The target is MazF, the toxin of the MazE/MazF pair.

Target sequence: MIFQEPGEVWFIELENSRGHEQSGTRPAVVLAKSYGMHTVVPFTTSENAANFPHTHMVEPDSQNGLLSLSFAMCFQVLSLDEDRFLRKAGVLSESDLNCIKELLRDLLDL

Starting antibody Fv, numbered sequentially along each chain: VH: QITLKESGPTLVKPTQTLTLTCTFSGFLLNFVRQAMSWIRQPPGKALEWLASIKYTDAKKYNPSLKSRLTVTKDTSKNQVVLTMTNMDPVDTATYYCARVENMYFDYWGQGTLVTVSS VL: DIQMTQSPSSLSTSVGDRVTITCRASQDVFGLLAWYQQKPGKAPKLLIYDANTLQSGVASRFSGSGSGTDFTFTISSLQPEDVATYFCQQHKQHPWTFGQGTKLEIK

Structure prediction before any mutation:
Amino acid sequence: MIFQEPGEVWFIELENSRGHEQSGTRPAVVLAKSYGMHTVVPFTTSENAANFPHTHMVEPDSQNGLLSLSFAMCFQVLSLDEDRFLRKAGVLSESDLNCIKELLRDLLDL
Amino acid sequence: QITLKESGPTLVKPTQTLTLTCTFSGFLLNFVRQAMSWIRQPPGKALEWLASIKYTDAKKYNPSLKSRLTVTKDTSKNQVVLTMTNMDPVDTATYYCARVENMYFDYWGQGTLVTVSS
Amino acid sequence: DIQMTQSPSSLSTSVGDRVTITCRASQDVFGLLAWYQQKPGKAPKLLIYDANTLQSGVASRFSGSGSGTDFTFTISSLQPEDVATYFCQQHKQHPWTFGQGTKLEIK
Repeated sequence: MIFQEPGEVWFIELENSRGHEQSGTRPAVVLAKSYGMHTVVPFTTSENAANFPHTHMVEPDSQNGLLSLSFAMCFQVLSLDEDRFLRKAGVLSESDLNCIKELLRDLLDL
Repeated sequence: QITLKESGPTLVKPTQTLTLTCTFSGFLLNFVRQAMSWIRQPPGKALEWLASIKYTDAKKYNPSLKSRLTVTKDTSKNQVVLTMTNMDPVDTATYYCARVENMYFDYWGQGTLVTVSS
Repeated sequence: DIQMTQSPSSLSTSVGDRVTITCRASQDVFGLLAWYQQKPGKAPKLLIYDANTLQSGVASRFSGSGSGTDFTFTISSLQPEDVATYFCQQHKQHPWTFGQGTKLEIK
């Protein structure tokens, strides 16, 4: 059994779009886990993402496993069942993970 | 050693229903990131994904063919079954089963040619 | 649906030559692209996933590159056993779609 850990980047499957999301496969960073559910922030490659608040740009590298320039969409934070996780891509740097966490704290007024 | 083998009829008449069975060995379909898929290849044409089924029984179908396809499994027999209704000569193709592990088709069967003719 | 277009449709070249095959997706696939080899009468074999990562057991003369919509598959030095048809495939969204294939032959 392989557990997703905070800071890990995984390719996930999203079934239906909601608002500005696309359905299909995309990477996401794991932030927290509880009982087979995981809180994640999905990435997008859409350049328009930089125009939304609470996004963080991450350059692809061998450690994080992103395949292209990506934007963490912190305002799209969600919980996913473990069966929606397709494959581990890598691990975010502490710097990128901390930036995402700070954006989430700001978003949630914590 | 992982093997996949397709079995079923090689000749089908138009309007009939095709049933193909994929029997696999060397692994168990018991992991959330595994699926079994059916893909076909008409002679001289591109491969076309048809359907997938996870061990959880979650299924996905090619939208263009969804009304004609049913995929099921019997994990106790290591089998996955494709049913395709209302066959037409344009459905003549080699039909493959393949394993999905970590998003990609990492093992394929040898394929079975199904000819649809009147 | 994401359409995958390969070029060229066929290629004839000599042992030892460098071979390049391209694949274009109709929309961004996030680098979620695989390359398969299919020898006559045989099932496809996965060679490369995530655009540039070799599958275990695949010879190092095979490589892939590209991002977004444009991808390249390369054989650095063609060997006789590489005679096959090569396909790209996207895993960005359903339905999974394949390129039409490139038939590679030796002169």

Every structure and binding outcome here comes from prediction, and none is measured.

Which is predicted to bind more strongly, the starting design or the variant with heavy Y104->D + light D28->L? The starting design, so it remains the parent, the best design so far and the base for the next step. In it, heavy Y104 grazes target R87 and light D28 hydrogen bonds to target T45, a bond that a leucine side chain cannot make. The variant has no reliable pose, and the blame cannot be assigned to either substitution alone.

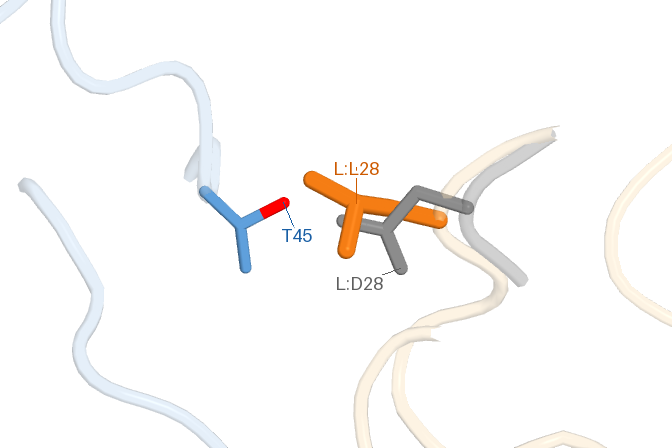
Light D28->L beside target T45, with the old side chain in gray, the new one in orange and the target in blue. These views use one predicted model apiece and draw its polar contacts as dashes; only those that persist from model to model count as bonds in the text.

Is light G31->I better, worse or the same as the parent for predicted binding? Worse, and it is dropped. The glycine only brushes target L67, and the isoleucine variant cannot be placed with confidence. A side chain that branches right beside the backbone may be awkward in this part of CDR-L1.

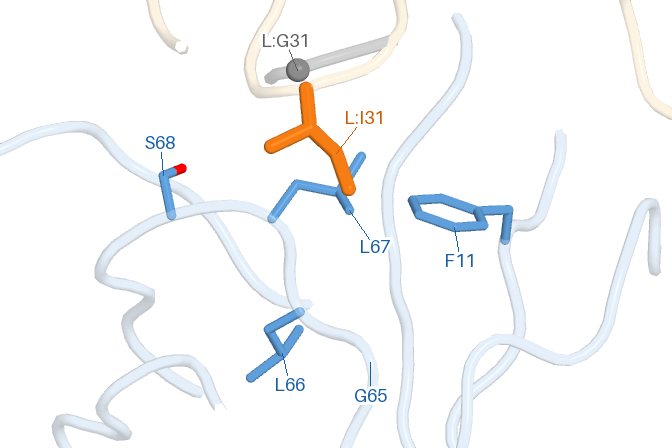
Light G31->I laid onto the parent's pose, near target F11, L66 and L67.

Is heavy N102->Y favourable or unfavourable for modelled binding? Unfavourable, so the parent stands. The asparagine, in CDR-H3, rests against target R87. Tyrosine can stack on arginine, but its ring may be too large for this spot. With the variant's pose uncertain, that remains an inference.

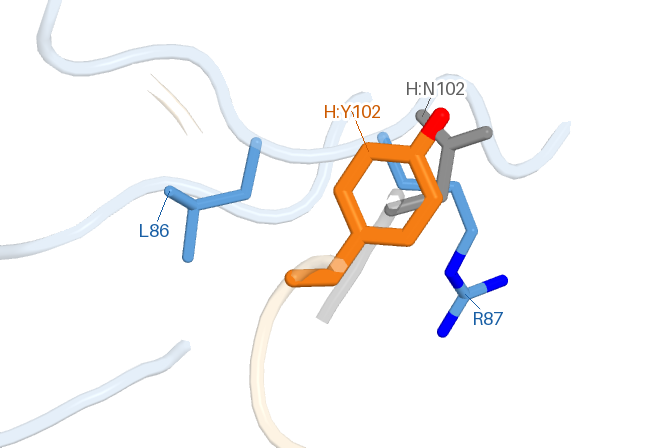
Heavy N102->Y with target L86 and R87.

Where does light D50->V stand relative to the parent in predicted binding? Behind it. This CDR-L2 aspartate lies against target L67 and forms a salt bridge with target R87. Valine could suit the leucine but offers the arginine no charge, which may be why no dependable pose emerges. The aspartate stays.

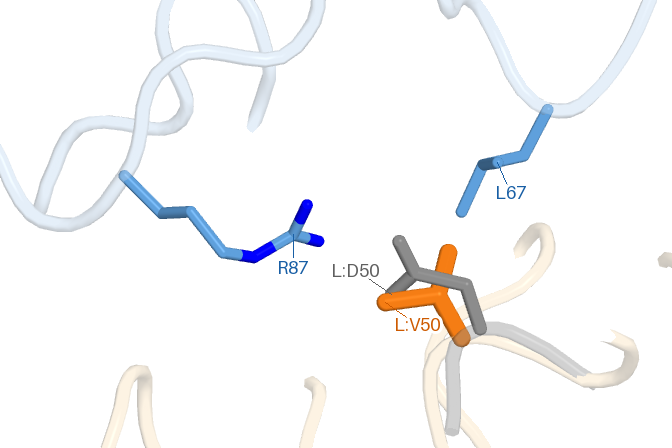
Light D50->V overlaid on the parent's pose, with target L67 and R87.

What happens to binding when heavy K60->E is introduced? It is predicted to stay about the same, and the parent is kept. The CDR-H2 lysine forms a salt bridge with target E13, whereas glutamate puts two negative charges close together. The contacts alone would suggest a penalty, so this pairing probably contributes little.

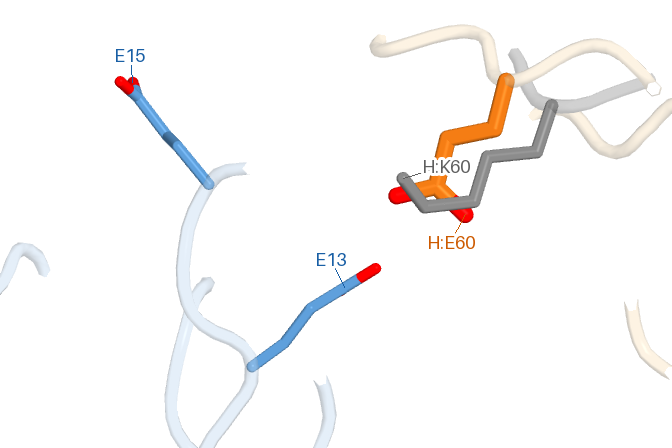
Heavy K60->E with target E13 and E15.

Between light L32->T and the parent, which is expected to bind more strongly? The parent, which keeps its leucine. That CDR-L1 side chain nestles against target F11, T25 and L67. Threonine is shorter and more polar, so it probably covers this largely hydrophobic patch less well, although the variant gives no trustworthy structure to check.

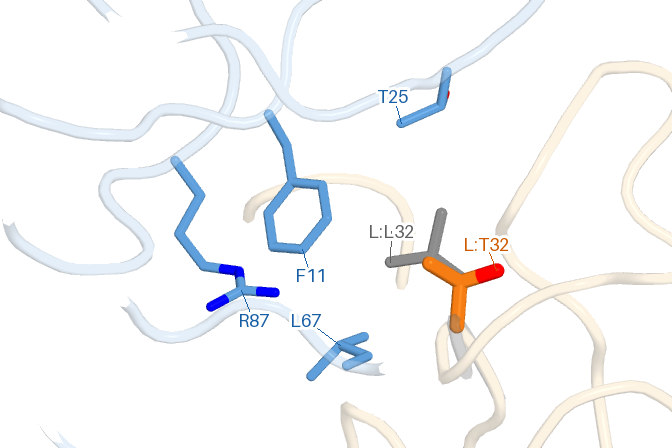
Light L32->T placed on the parent's pose, among target F11, T25, L67 and R87.

Does light D50->E make computed binding better, worse or no different? Worse, and it is set aside. Glutamate preserves the charge that pairs with target R87, yet the variant's placement is uncertain. Taken with the valine result, this suggests that the site beside target L67 needs both the negative charge and the short reach of aspartate.

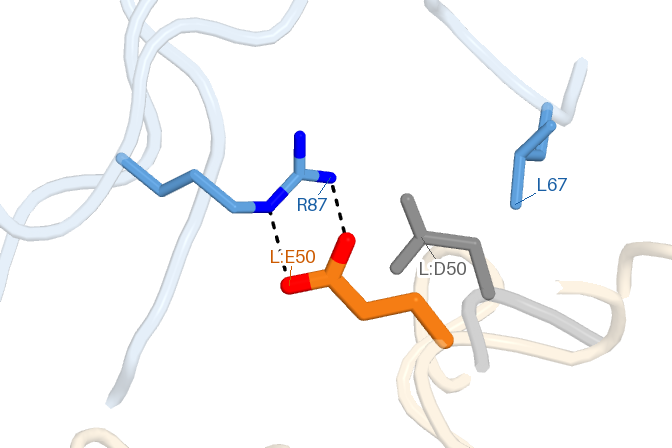
Light D50->E with target L67 and R87.

Does the prediction count light L32->F as favourable or unfavourable? Unfavourable, so the parent is unchanged. Phenylalanine is hydrophobic, like the leucine that meets target F11, T25 and L67, but yields no convincing pose. Since a smaller polar residue and a larger aromatic one both lose, the patch seems to select for leucine's size and shape.

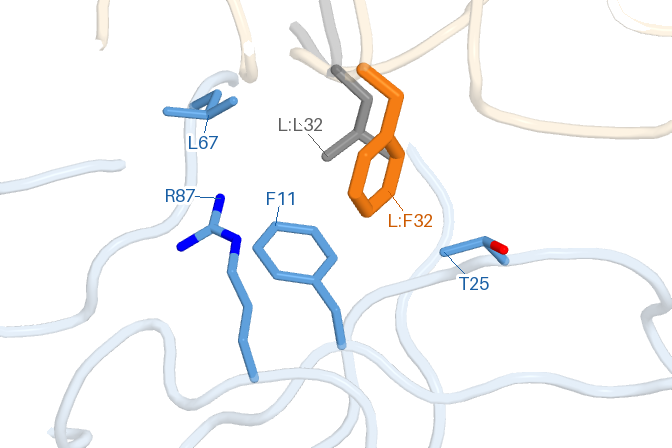
Light L32->F among target F11, T25, L67 and R87.

Is light K92->T ahead of the parent, behind it or level in modelled binding? Behind, and the lysine is retained. This CDR-L3 residue makes a backbone-to-backbone hydrogen bond with target T25, while its charge sits near the similarly positive target R26. Threonine would remove that repulsion, so the contacts do not explain the loss, and the variant's pose is too uncertain to help.

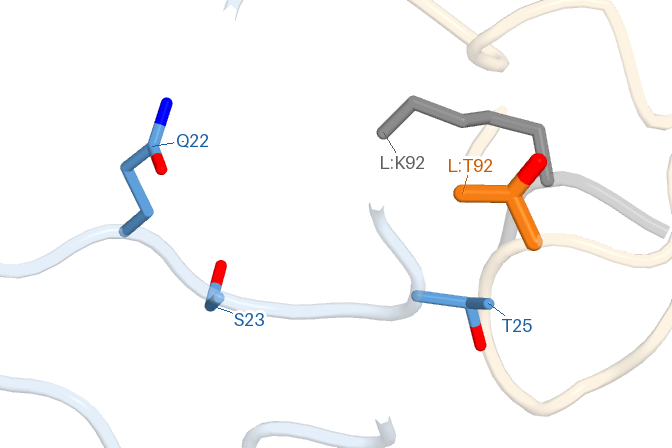
Light K92->T with target Q22, S23 and T25.

What does heavy R33->T do to binding? Predicted binding increases, and this variant becomes the parent. The CDR-H1 arginine lies across target W10, F85 and L86 and hydrogen bonds to the backbone of target F85. Threonine keeps only the contact with target W10, and heavy K54 takes over bonding to that backbone. Elsewhere, light D28 loses its bond to target T45, and light F30 eases away from target R26. A compact residue may let the heavy loops settle better, even though it touches less itself.

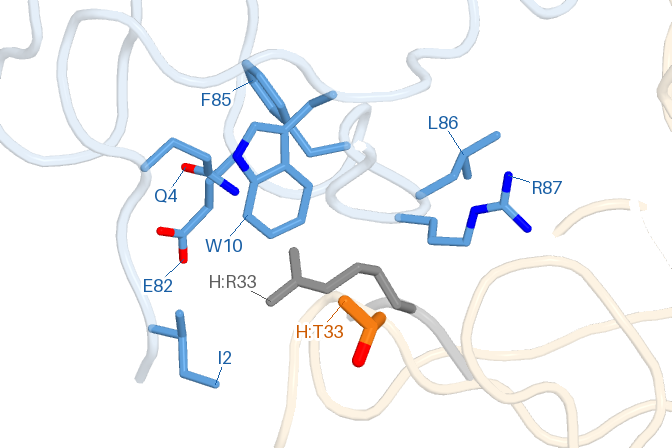
Heavy R33->T with nearby target residues, including W10, F85 and L86.

Which ranks higher for predicted binding, light H94->R or the new parent? The variant appears stronger and is carried forward. The CDR-L3 histidine hydrogen bonds to target E13, while arginine forms salt bridges with target E13 and E15. Light W96 also comes against target E13, and heavy K60 gives up its bridge to that residue. A long, positively charged side chain seems well matched to this acidic patch.

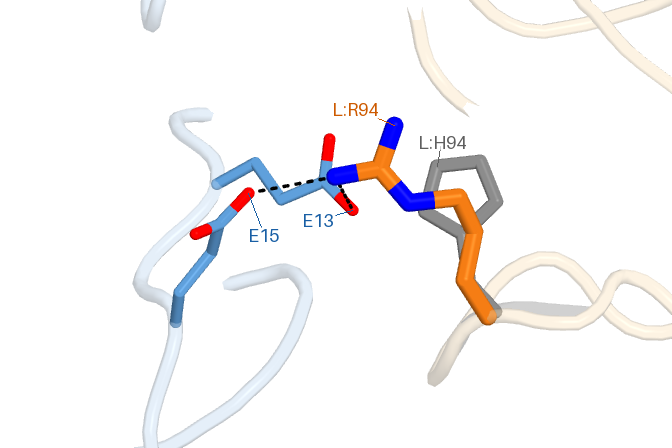
Light H94->R with target E13 and E15.

Is heavy A58->V + light G31->D expected to bind better than the parent, worse or the same? Worse, and neither substitution is kept. Light D31 meets target L67 and forms a salt bridge with target R87, but heavy V58 lacks the alanine's steady contact with target D83. The pose shifts, bringing light F30 against target F11 and P27, and light D50 against target R87. Meanwhile heavy F31 leaves target I2, heavy K54 loses its bond to target F85, and heavy N102 leaves target R87. The heavy chain's losses may outweigh the light chain's gains, though this step cannot separate the two substitutions.

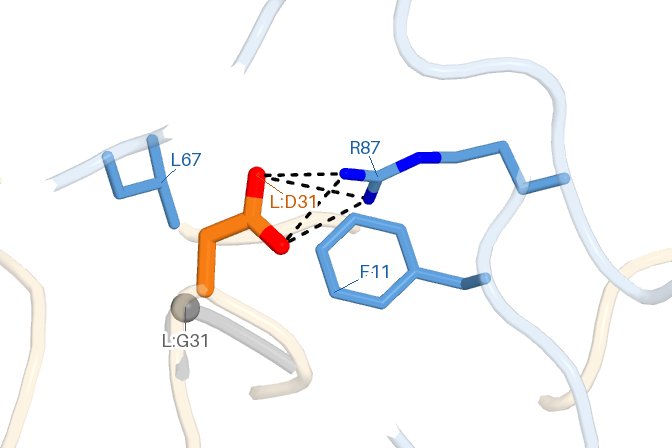
Light G31->D with target F11, L67 and R87, the parent laid onto the variant's pose.

Is light H91->V favourable or unfavourable for computed binding? Favourable, and the variant is the next parent. Both residues hydrogen bond to target T25 through their own backbone. Nearby, light R94 replaces light W96 in packing against target E13. The benefit may therefore be indirect, with an aliphatic side chain helping CDR-L3 to arrange itself.

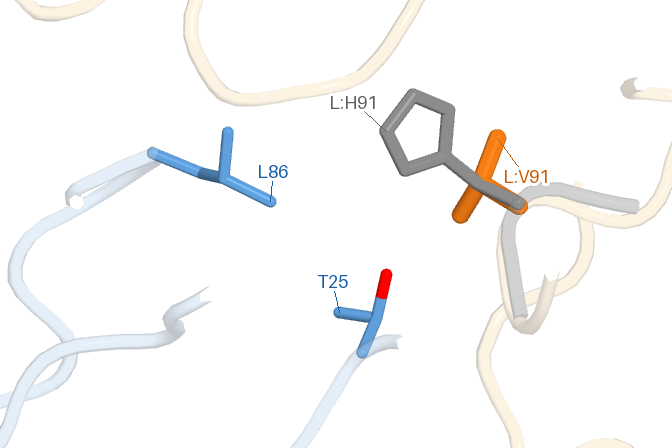
Light H91->V with target T25 and L86.

Where does heavy K54->Y + heavy N102->Q stand against the parent? Far behind in predicted binding, so the pair is discarded. Heavy K54 donates hydrogen bonds to the backbone of target D83 and F85, whereas tyrosine makes no lasting contact. Heavy T56 and A58 also let go of target D83, and heavy V32 leaves target F85, although heavy T33 gains target I2. At heavy 102, glutamine leans on target R87 as asparagine does. The pattern suggests a loosened CDR-H2, but neither substitution is tested alone.

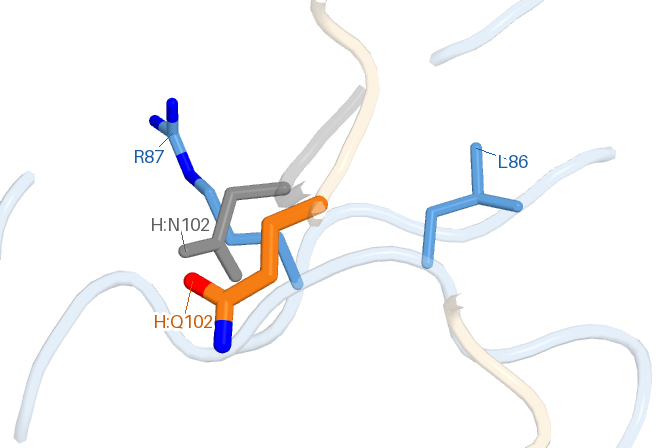
Heavy N102->Q with target L86 and R87.

How does binding respond to light F30->D? It is predicted to increase, and the substitution joins the parent. The CDR-L1 phenylalanine merely skims target R26, T45 and L67, while aspartate hydrogen bonds to target T45. Trading an underused hydrophobic ring for a defined polar contact plausibly outweighs the loss of a hydrogen bond from light K92 to the backbone of target S23.

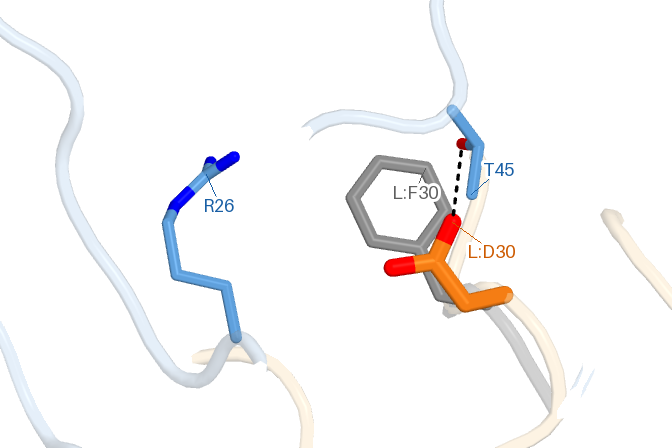
Light F30->D with target R26 and T45.

Which is modelled as the stronger binder, light V91->I or the parent? Neither; they look equivalent, and valine stays. The backbone hydrogen bond to target T25 persists, while heavy T33 picks up target L86 and heavy V32 loses target F85. A position that binds through its backbone apparently accepts either of these similar side chains.

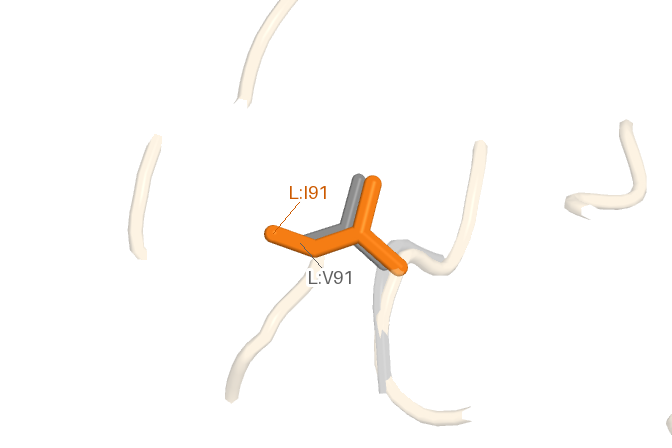
Light V91->I, with no target residue near enough to draw.

Is heavy F31->V better, worse or the same for predicted binding? About the same, so the parent holds. The CDR-H1 phenylalanine covers target M1 and I2, and valine reaches only the latter. The ring's contact with the target's first residue thus seems to add little.

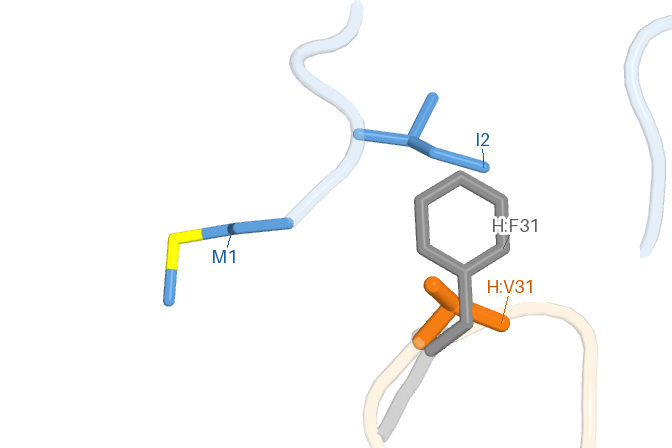
Heavy F31->V with target M1 and I2.

Is heavy F31->E + light G31->M favourable or unfavourable for expected binding? Favourable, and both substitutions are kept. Heavy E31 still lies against target M1 and I2, and now hydrogen bonds to their backbone, which phenylalanine's ring cannot do. Light M31 turns glycine's glancing contact with target L67 into proper packing. Being flexible and unbranched, methionine may fit where isoleucine does not, although those steps have different parents. Either substitution, or both, could supply the gain.

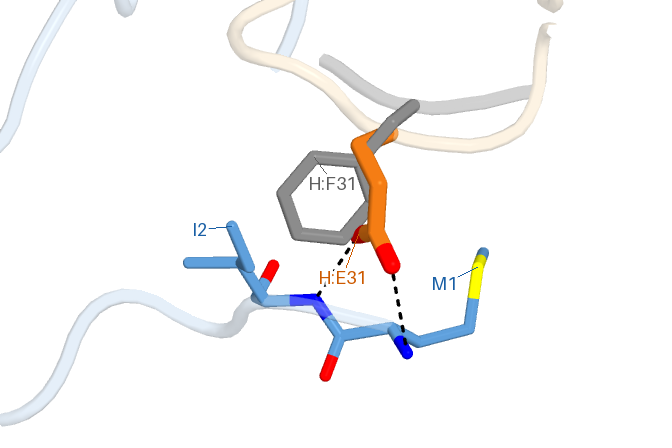
Heavy F31->E with target M1 and I2.

This last variant is the best overall, with a confidently modelled interface and predicted binding far better than that of the start. It carries heavy F31->E + heavy R33->T + light F30->D + light G31->M + light H91->V + light H94->R.

Final sequence: VH: QITLKESGPTLVKPTQTLTLTCTFSGFLLNEVTQAMSWIRQPPGKALEWLASIKYTDAKKYNPSLKSRLTVTKDTSKNQVVLTMTNMDPVDTATYYCARVENMYFDYWGQGTLVTVSS VL: DIQMTQSPSSLSTSVGDRVTITCRASQDVDMLLAWYQQKPGKAPKLLIYDANTLQSGVASRFSGSGSGTDFTFTISSLQPEDVATYFCQQVKQRPWTFGQGTKLEIK

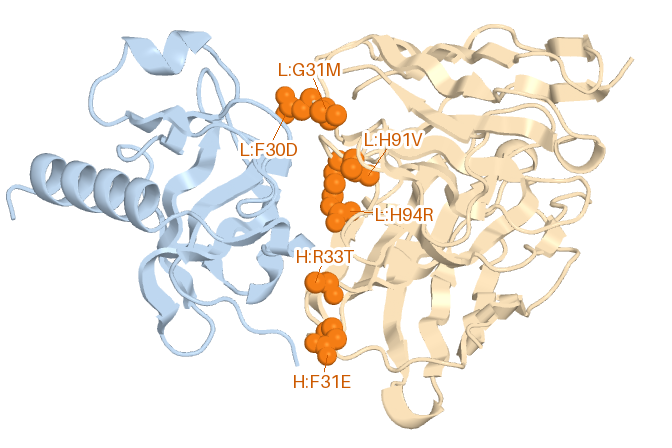
The whole final complex, with the target in pale blue, the binder in pale orange and the side chains that differ from the start as orange spheres.

On the heavy chain, the predictions favour compact residues against target W10, with threonine at heavy 33 next to heavy V32. The best design also uses glutamate at heavy 31 to bond to the backbone of target M1 and I2. Its CDR-H2 holds the stretch from target E82 to F85 through heavy K54, Y55, T56 and A58, with the lysine donating hydrogen bonds to the target backbone. In CDR-H3, heavy N102 meets target R87, and the hydrophobic heavy M103 covers target F11, L86 and R87.

On the light chain, they favour leucine at 32 against target F11 and T25, and aspartate at 50 opposite target R87, where even conservative replacements fall behind. They also favour aspartate at light 30 for target T45, arginine at light 94 for the acidic patch around target E13, and valine or isoleucine at light 91, whose backbone joins that of light K92 in bonding to target T25. Methionine at light 31 appears to suit target L67, though it is tested only together with heavy E31.

The predictions argue against arginine at heavy 33, tyrosine at heavy 102, isoleucine at light 31, threonine at light 92, and combinations that pull CDR-H2 away from target D83. They favour side chains whose length and shape fit the site, since matching charge or hydrophobicity alone is not enough.